Scientist: The target is a bacterial HYD1 signature containing ADP-ribosyltransferase family protein, possibly one domain of it: MAEDTDKNENPETLYHYTNAEGQKAILESQKLKPSLKEQNPQDARYGDGQYLTDIKPNTKSKPQISRALVGLPYHGARFSHYIEIDVKDLDVQEGRKHVYVVKNDEDLDLSERIVSSGENTK

The starting binder is a nanobody: DVQLQASGGGSVQAGGSLRLSCVASQNIDDNMSMGWYRQVPGSQRERVALIIGDVITYAGSVEGRFTISRDNAKNSIYLQMNNLKPEDSAVYYCRASKSGSYWGQGTQVTVSS

Modelled complex:
């Protein structure tokens, strides 16, 4: 088969990690707010949009996820639960390893995009 | 592919109750997103209730009146609708998400004053 193994395809699903209360709030609202550069440039280093990850649930511990996404291992309580989101047909760009941006300046409607959700138990 | 069979719709007077059922053609599991949506002609389809594992959420307009439940042994979800109001009239759809989004055929709920 083709030798071009470095070619990245856009992922069809990505994950949002949060705590249990955040999980419930997002599932109730069916919306995910964008990070906006004009409001807080540090939260939007790769542009306006929803920041998601390709880290699959139960493959890294909460401290490992914290280190990968925020650089420090001790914020793991914020990464206890996940929501898997269908991002097909969205403008998705990789900002850095494990960090993807759905390019968007509005809330992302999740009402028909939530694939799965649960607790990260690793 | 998952096939979903919805039933239980009908006509009732305001204040009445109905129970909707949705049977999936394949085993369902706790982490799947399953739920009920409704649509009135000319409007966007809206979430009514969602169940994923232990998390259950409702649209604000139905909270306290509707109850979603799941029976994995019967591959089914249910929506108990109490104290029905004319604004609850709609076609109700069940949805499951697995490797894609799957919808049942709608079932009409009509609530008379």
């Amino acid at each position: 088969m083709a030798e071009d193994t470095d070619k990245n395809e856009n992922p069809e699903t990505l994950y949002h990690y949060t705590n249990a209360e955040g999980q419930k709030a997002i599932l109730e609202s069916q919306k995910l707010k964008p990070s906006l550069k004009e409001q807080n440039p540090q939260d939007a280093r790769y542009g306006d949009g929803q920041y998601l990850t390709d880290i699959k649930p139960n493959t890294k511990s909460k401290p490992q996820i914290s280190r990968a996404l925020v650089g420090l291992p001790y914020h793991g309580a914020r990464f206890s639960h996940y929501i898997e989101i269908d991002v097909k047909d969205l403008d998705v760009q990789e900002g850095r390893k494990h960090v993807y941006v759905v390019k968007n300046d509005e809330d992302l409607d999740l009402s028909e995009r939530i694939v799965s959700s649960g607790e990260n138990t690793k | 592919d998952v096939q979903l069979q919805a039933s239980g719709g009908g006509s009732v007077q305001a204040g009445g109750s109905l129970r909707l059922s949705c049977v999936a053609s394949q085993n369902i599991d706790d982490n799947m997103s399953m739920g009920w949506y409704r649509q009135v002609p000319g409007s966007q389809r809206e979430r009514v209730a969602l169940i994923i594992g232990d998390v259950i959420t409702y649209a604000g307009s139905v909270e306290g009146r509707f109850t979603i439940s799941r029976d994995n042994a019967k591959n089914s979800i249910y929506l108990q609708m109490n104290n029905l109001k004319p604004e609850d009239s709609a076609v109700y759809y069940c949805r499951a998400s697995k490797s894609g989004s799957y919808w049942g055929q709608g079932t009409q709920v009509t609530v008379s004053s």

Where do they meet?

Colleague: The target offers a helix bearing K24, L27 and E28, with Q30 just beyond, and a loop from S111 to I114 leading into a strand from V115 to G118. The nanobody's CDR2 lies against the helix, CDR1 and CDR3 meet the strand and loop, and framework residues surround target E112. Numbering is sequential along each chain, not an antibody scheme. All structures and outcomes here are computed predictions, untested by experiment.

Scientist: The first step is V55S, in CDR2. How does it fare?

Colleague: It scores below the starting design. V55 rests against target L27, and with serine the binder cannot be placed reliably. A small hydroxyl side chain is probably a poor partner for leucine. Valine stays.

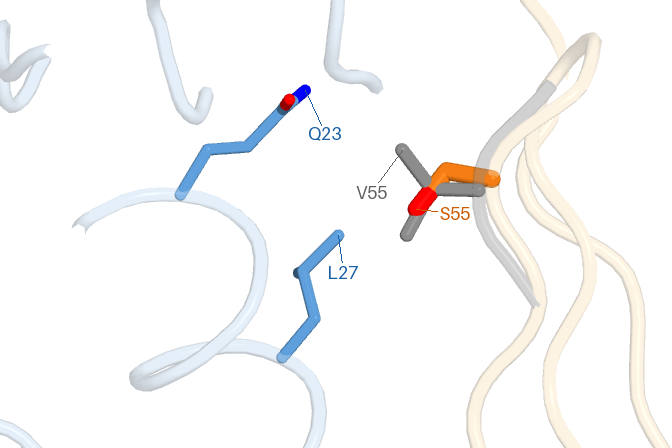
V55S overlaid on the earlier pose, with the old side chain gray, the new one orange and target Q23 and L27 blue. Only one of the repeated predictions is pictured each time, with dashes for its possible hydrogen bonds; only those that persist from model to model count as bonds in the text.

Scientist: What about S97F, in CDR3?

Colleague: The predicted effect is negative. Serine touches target V115, whereas phenylalanine leaves the binding mode uncertain. A rigid aromatic ring may fit badly here, and the mutation is dropped.

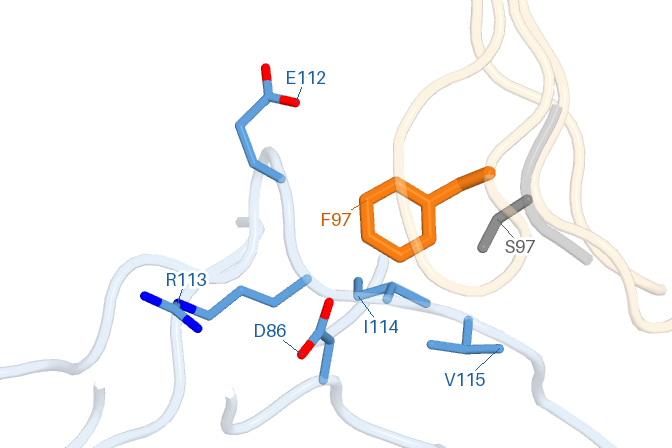
S97F beside target D86 and E112 through V115.

Scientist: And S33T, in CDR1?

Colleague: It is predicted to impair binding. S33 sits against target I114, and the threonine variant has no dependable placement. Perhaps there is little room for a branched side chain. The starting design remains the incumbent.

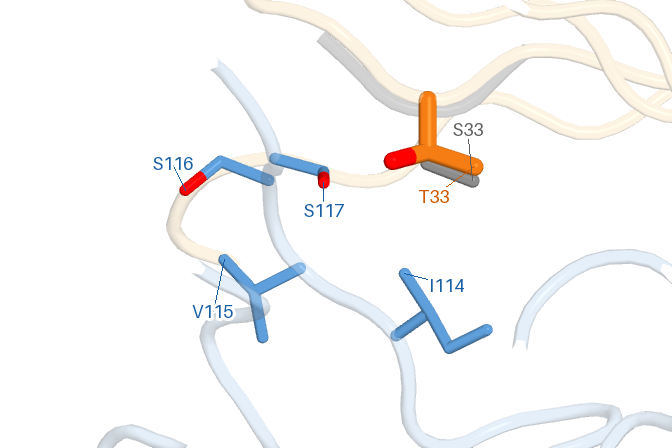
S33T overlaid on the earlier pose, near target I114 through S117.

Scientist: What does G53L do in CDR2?

Colleague: It is computed to be favorable. Glycine has no consistent partner, while leucine reaches target S117, plausibly covering more of the strand. Elsewhere, binder Y37 gains contact with target E112, and V55 with target E28, although binder R45 loses its salt bridge to E112 and R47 loses its hydrogen bond to E28 and its contact with Q30. G53L joins the incumbent.

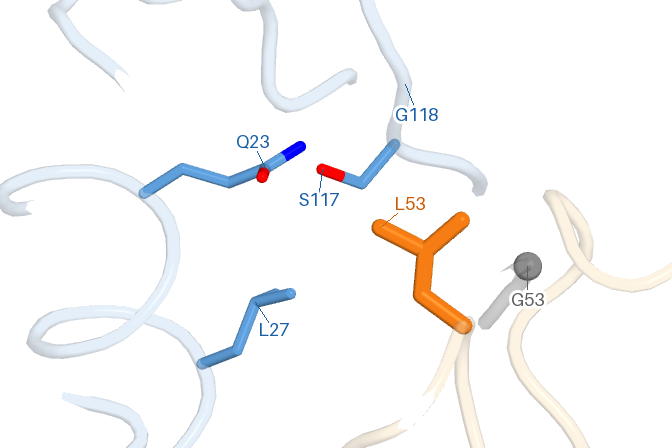
G53L with target Q23, L27, S117 and G118.

Scientist: Next is S33D+L50Y, spanning CDR1 and CDR2.

Colleague: The pair scores below the incumbent and is discarded. In the incumbent, S33 hydrogen-bonds to the backbone of target I114, and aspartate loses that bond. Y50 keeps leucine's contact with target Q30 and adds hydrogen bonds to Q30 and the L27 backbone. Those gains may not repay the cost of placing a charge against the target's backbone.

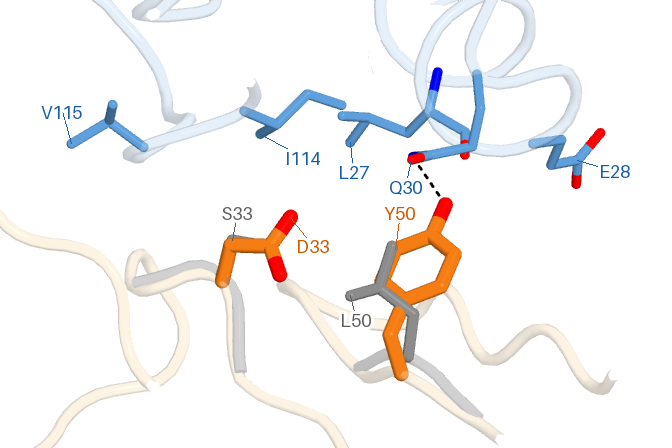
S33D+L50Y with target L27, E28, Q30, I114 and V115.

Scientist: How about L53H+S97T?

Colleague: The predicted effect is strongly negative. L53 touches target S117, and S97 meets target V115 and bonds to the I114 backbone. With both replaced, no clear binding arrangement emerges. The polar ring or the added branch could be responsible, but this step cannot separate them. Neither is kept.

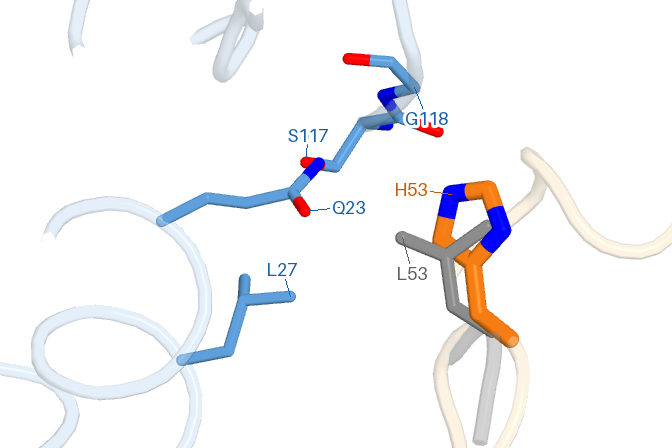
L53H overlaid on the earlier pose, near target Q23, L27, S117 and G118.

Scientist: And S33D by itself?

Colleague: It scores far below the incumbent. Serine fits against target I114 and pairs with the V115 backbone, whereas aspartate leaves the complex unresolved. A carboxylate is costly to bury and cannot donate a hydrogen bond as serine does, which may explain this. The milder loss with L50Y suggests that tyrosine partly compensates.

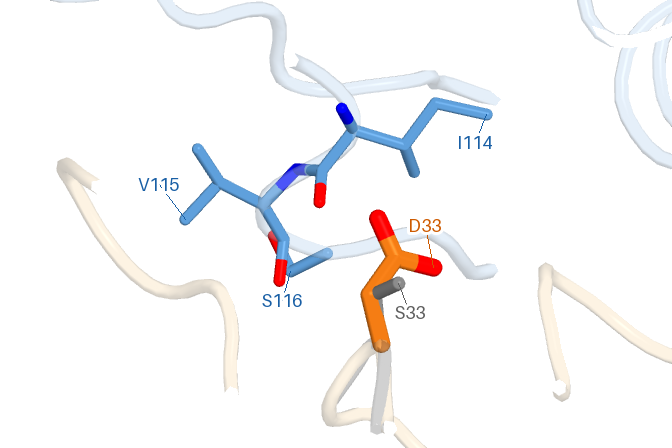
S33D overlaid on the earlier pose, beside target I114, V115 and S116.

Scientist: What happens with V55I?

Colleague: It is predicted to be harmless, scoring about level. Isoleucine retains valine's contacts with target L27 and E28 and also reaches K24. Either hydrophobic side chain seems adequate for this helix face, so the incumbent keeps valine.

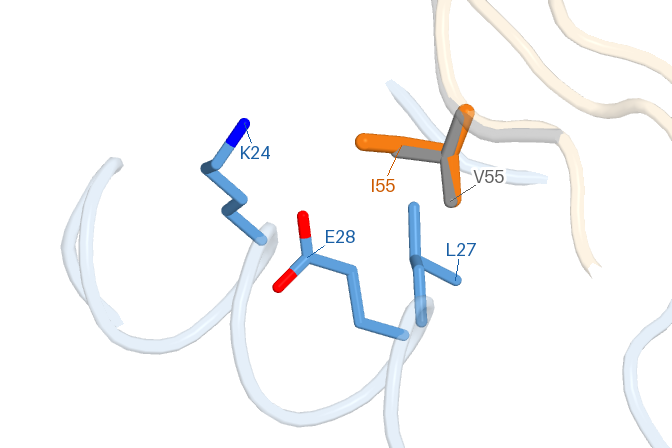
V55I with target K24, L27 and E28.

Scientist: What about S97R?

Colleague: It is predicted to improve binding greatly. Arginine keeps the contact with target V115, trades serine's bond to the I114 backbone for one to the E112 backbone, and forms a salt bridge with target D86. Its long stem can lie along valine while its charged tip reaches the acid, a likely reason for the gain. Binder Y37 and R47 also gain hydrogen bonds to target E112 and Q30, respectively. The incumbent is now G53L+S97R.

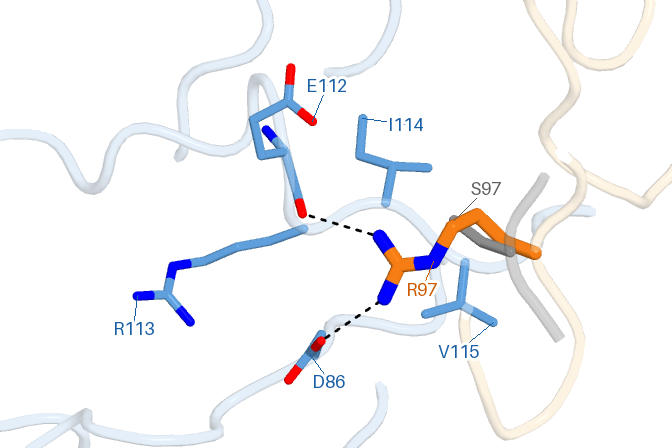
S97R with target D86 and E112 through V115.

Scientist: How does N31I fare, in CDR1?

Colleague: It is computed to be highly unfavorable. N31 holds the backbone of target S117 through both its own backbone and its side chain. Isoleucine cannot make the side-chain hydrogen bond, which may be why the binder's position becomes uncertain. Asparagine stays.

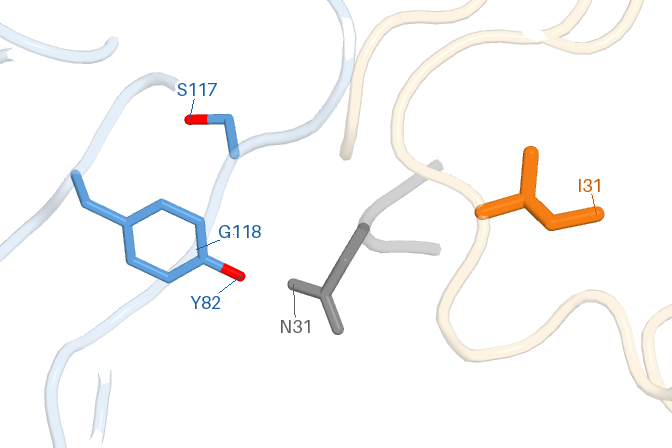
N31I overlaid on the earlier pose, near target Y82, S117 and G118.

Scientist: And R97H?

Colleague: That scores below the incumbent. Histidine hydrogen-bonds to target D86 and touches R113 and V115, but arginine's salt bridge and its bond to the E112 backbone disappear. Binder R95 also loses a salt bridge to E112. A shorter, mostly neutral ring appears to be an incomplete substitute.

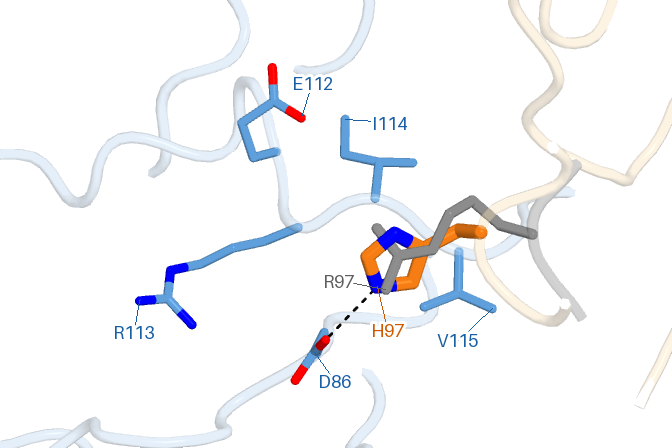
R97H beside target D86 and E112 through V115.

Scientist: What does R97N do?

Colleague: It is predicted to be harmful. Asparagine bonds to the backbone of target I114, as serine does, but gives up arginine's contacts with D86, E112 and V115. Binder R95 again loses its salt bridge. Reach and charge probably both matter, and R97 stays.

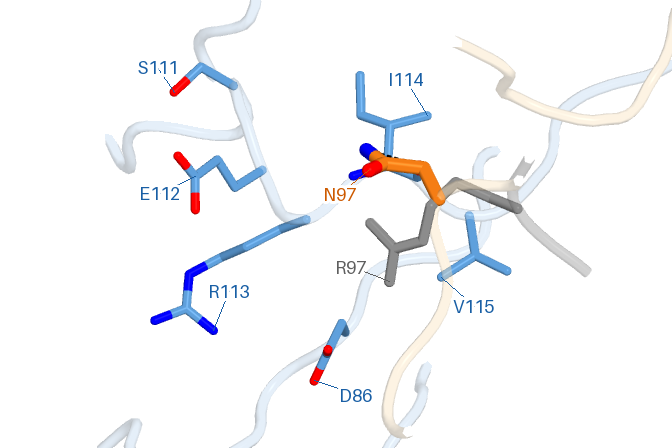
R97N with target D86 and S111 through V115.

Scientist: Next comes I52S, in CDR2.

Colleague: It is predicted to impair binding severely. I52 spans target L27 on the helix and S116 and S117 on the strand, while serine touches only L27. Isoleucine's bulk seems to fill the space between the two, and it is retained.

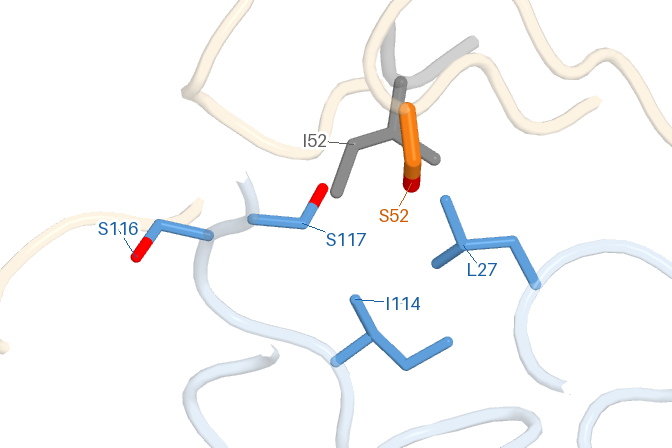
I52S with target L27, I114, S116 and S117.

Scientist: What about S33N+R97A?

Colleague: Together they are computed to be unfavorable, so neither is kept. N33 preserves serine's hydrogen bonds to the backbones of target I114 and V115. A97 still touches V115 but loses the D86 salt bridge and the E112 backbone bond. That loss fits the other arginine replacements, though N33 may contribute too.

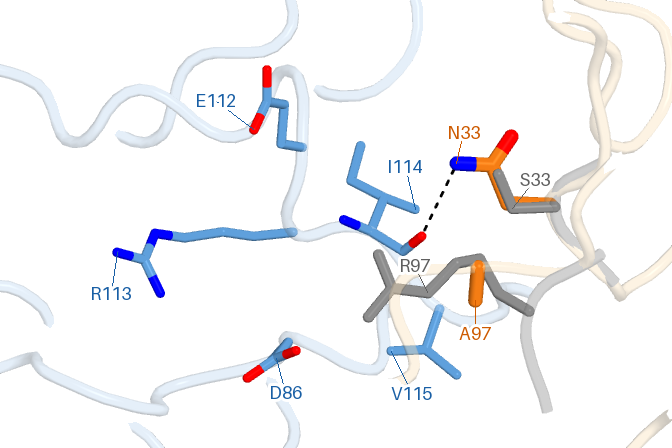
S33N+R97A near target D86 and E112 through V115.

Scientist: And S33A+T57V?

Colleague: This pair scores above the incumbent. A33 gives up the hydroxyl bond to target I114 but nestles against I114 and V115, keeping the backbone pairing with V115. In CDR2, V57 touches target Q30, where the incumbent's threonine has no stable partner. Both mutations remove a hydroxyl and may make burial easier, but neither can be credited alone. Both are carried forward.

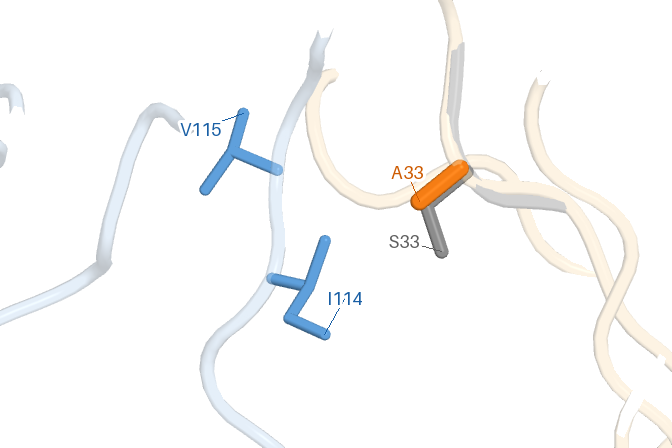
S33A beside target I114 and V115.

Scientist: How does I52N do?

Colleague: It scores far below the new incumbent. Asparagine still touches target L27 and hydrogen-bonds to S117, but loses isoleucine's close fit against S116 and S117. Binder D54 also loses a salt bridge with target K24, V57 its contact with Q30, and Y37 its bond to E112. As with serine, a polar group seems unable to replace hydrophobic bulk.

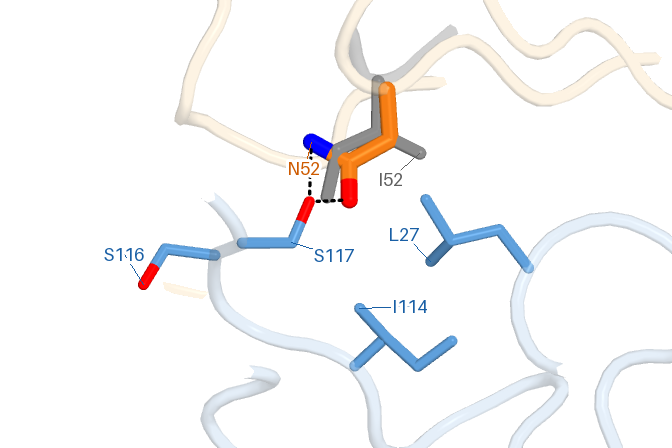
I52N with target L27, I114, S116 and S117.

Scientist: What about D29S, in CDR1?

Colleague: The predicted effect is about neutral. Neither residue engages the target consistently, which probably explains the indifference, although binder N31 loses some contact with target S117. The incumbent keeps D29.

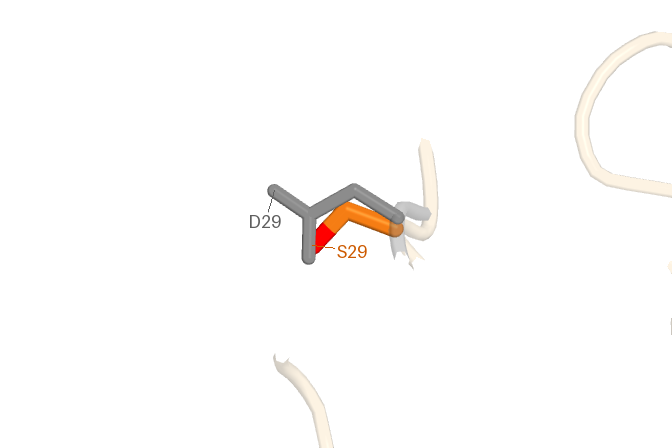
D29S, with no target residue close enough to be drawn.

Scientist: Which design is best overall?

Colleague: The one carrying S33A+G53L+T57V+S97R, which scores far above the start and has a confidently predicted interface: DVQLQASGGGSVQAGGSLRLSCVASQNIDDNMAMGWYRQVPGSQRERVALIILDVIVYAGSVEGRFTISRDNAKNSIYLQMNNLKPEDSAVYYCRARKSGSYWGQGTQVTVSS

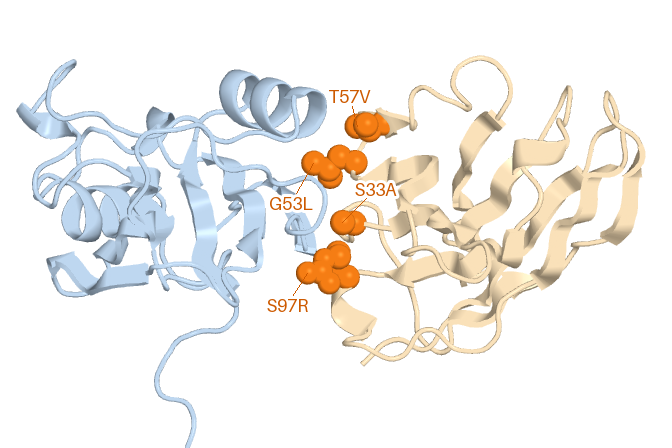
The whole final complex, with the target pale blue, the binder pale orange and side chains that differ from the start as orange spheres.

Scientist: So what does this target want from a binder?

Colleague: The predictions favor a CDR1 paired with the target's strand, with N31 bonding to the S117 backbone and a small residue at 33 against I114 and V115. In CDR2 they favor hydrophobic side chains: I52 between helix and strand, L53 over target S117 and G118, and valine or isoleucine at 55 against target L27 and E28. V57 beside target Q30 is supported only together with A33.

At binder position 97 they favor arginine, long and positive enough to lie along target V115 and pair with D86. Binder Y37, R47 and D54 add modelled polar links to target E112, Q30 and K24, respectively, though no step tests them.

The predictions disfavor branching or negative charge at 33, isoleucine at 31, small polar residues at 52 or 55, and shorter or aromatic residues at 97. An added hydrogen bond is not expected to help if it costs a good hydrophobic fit.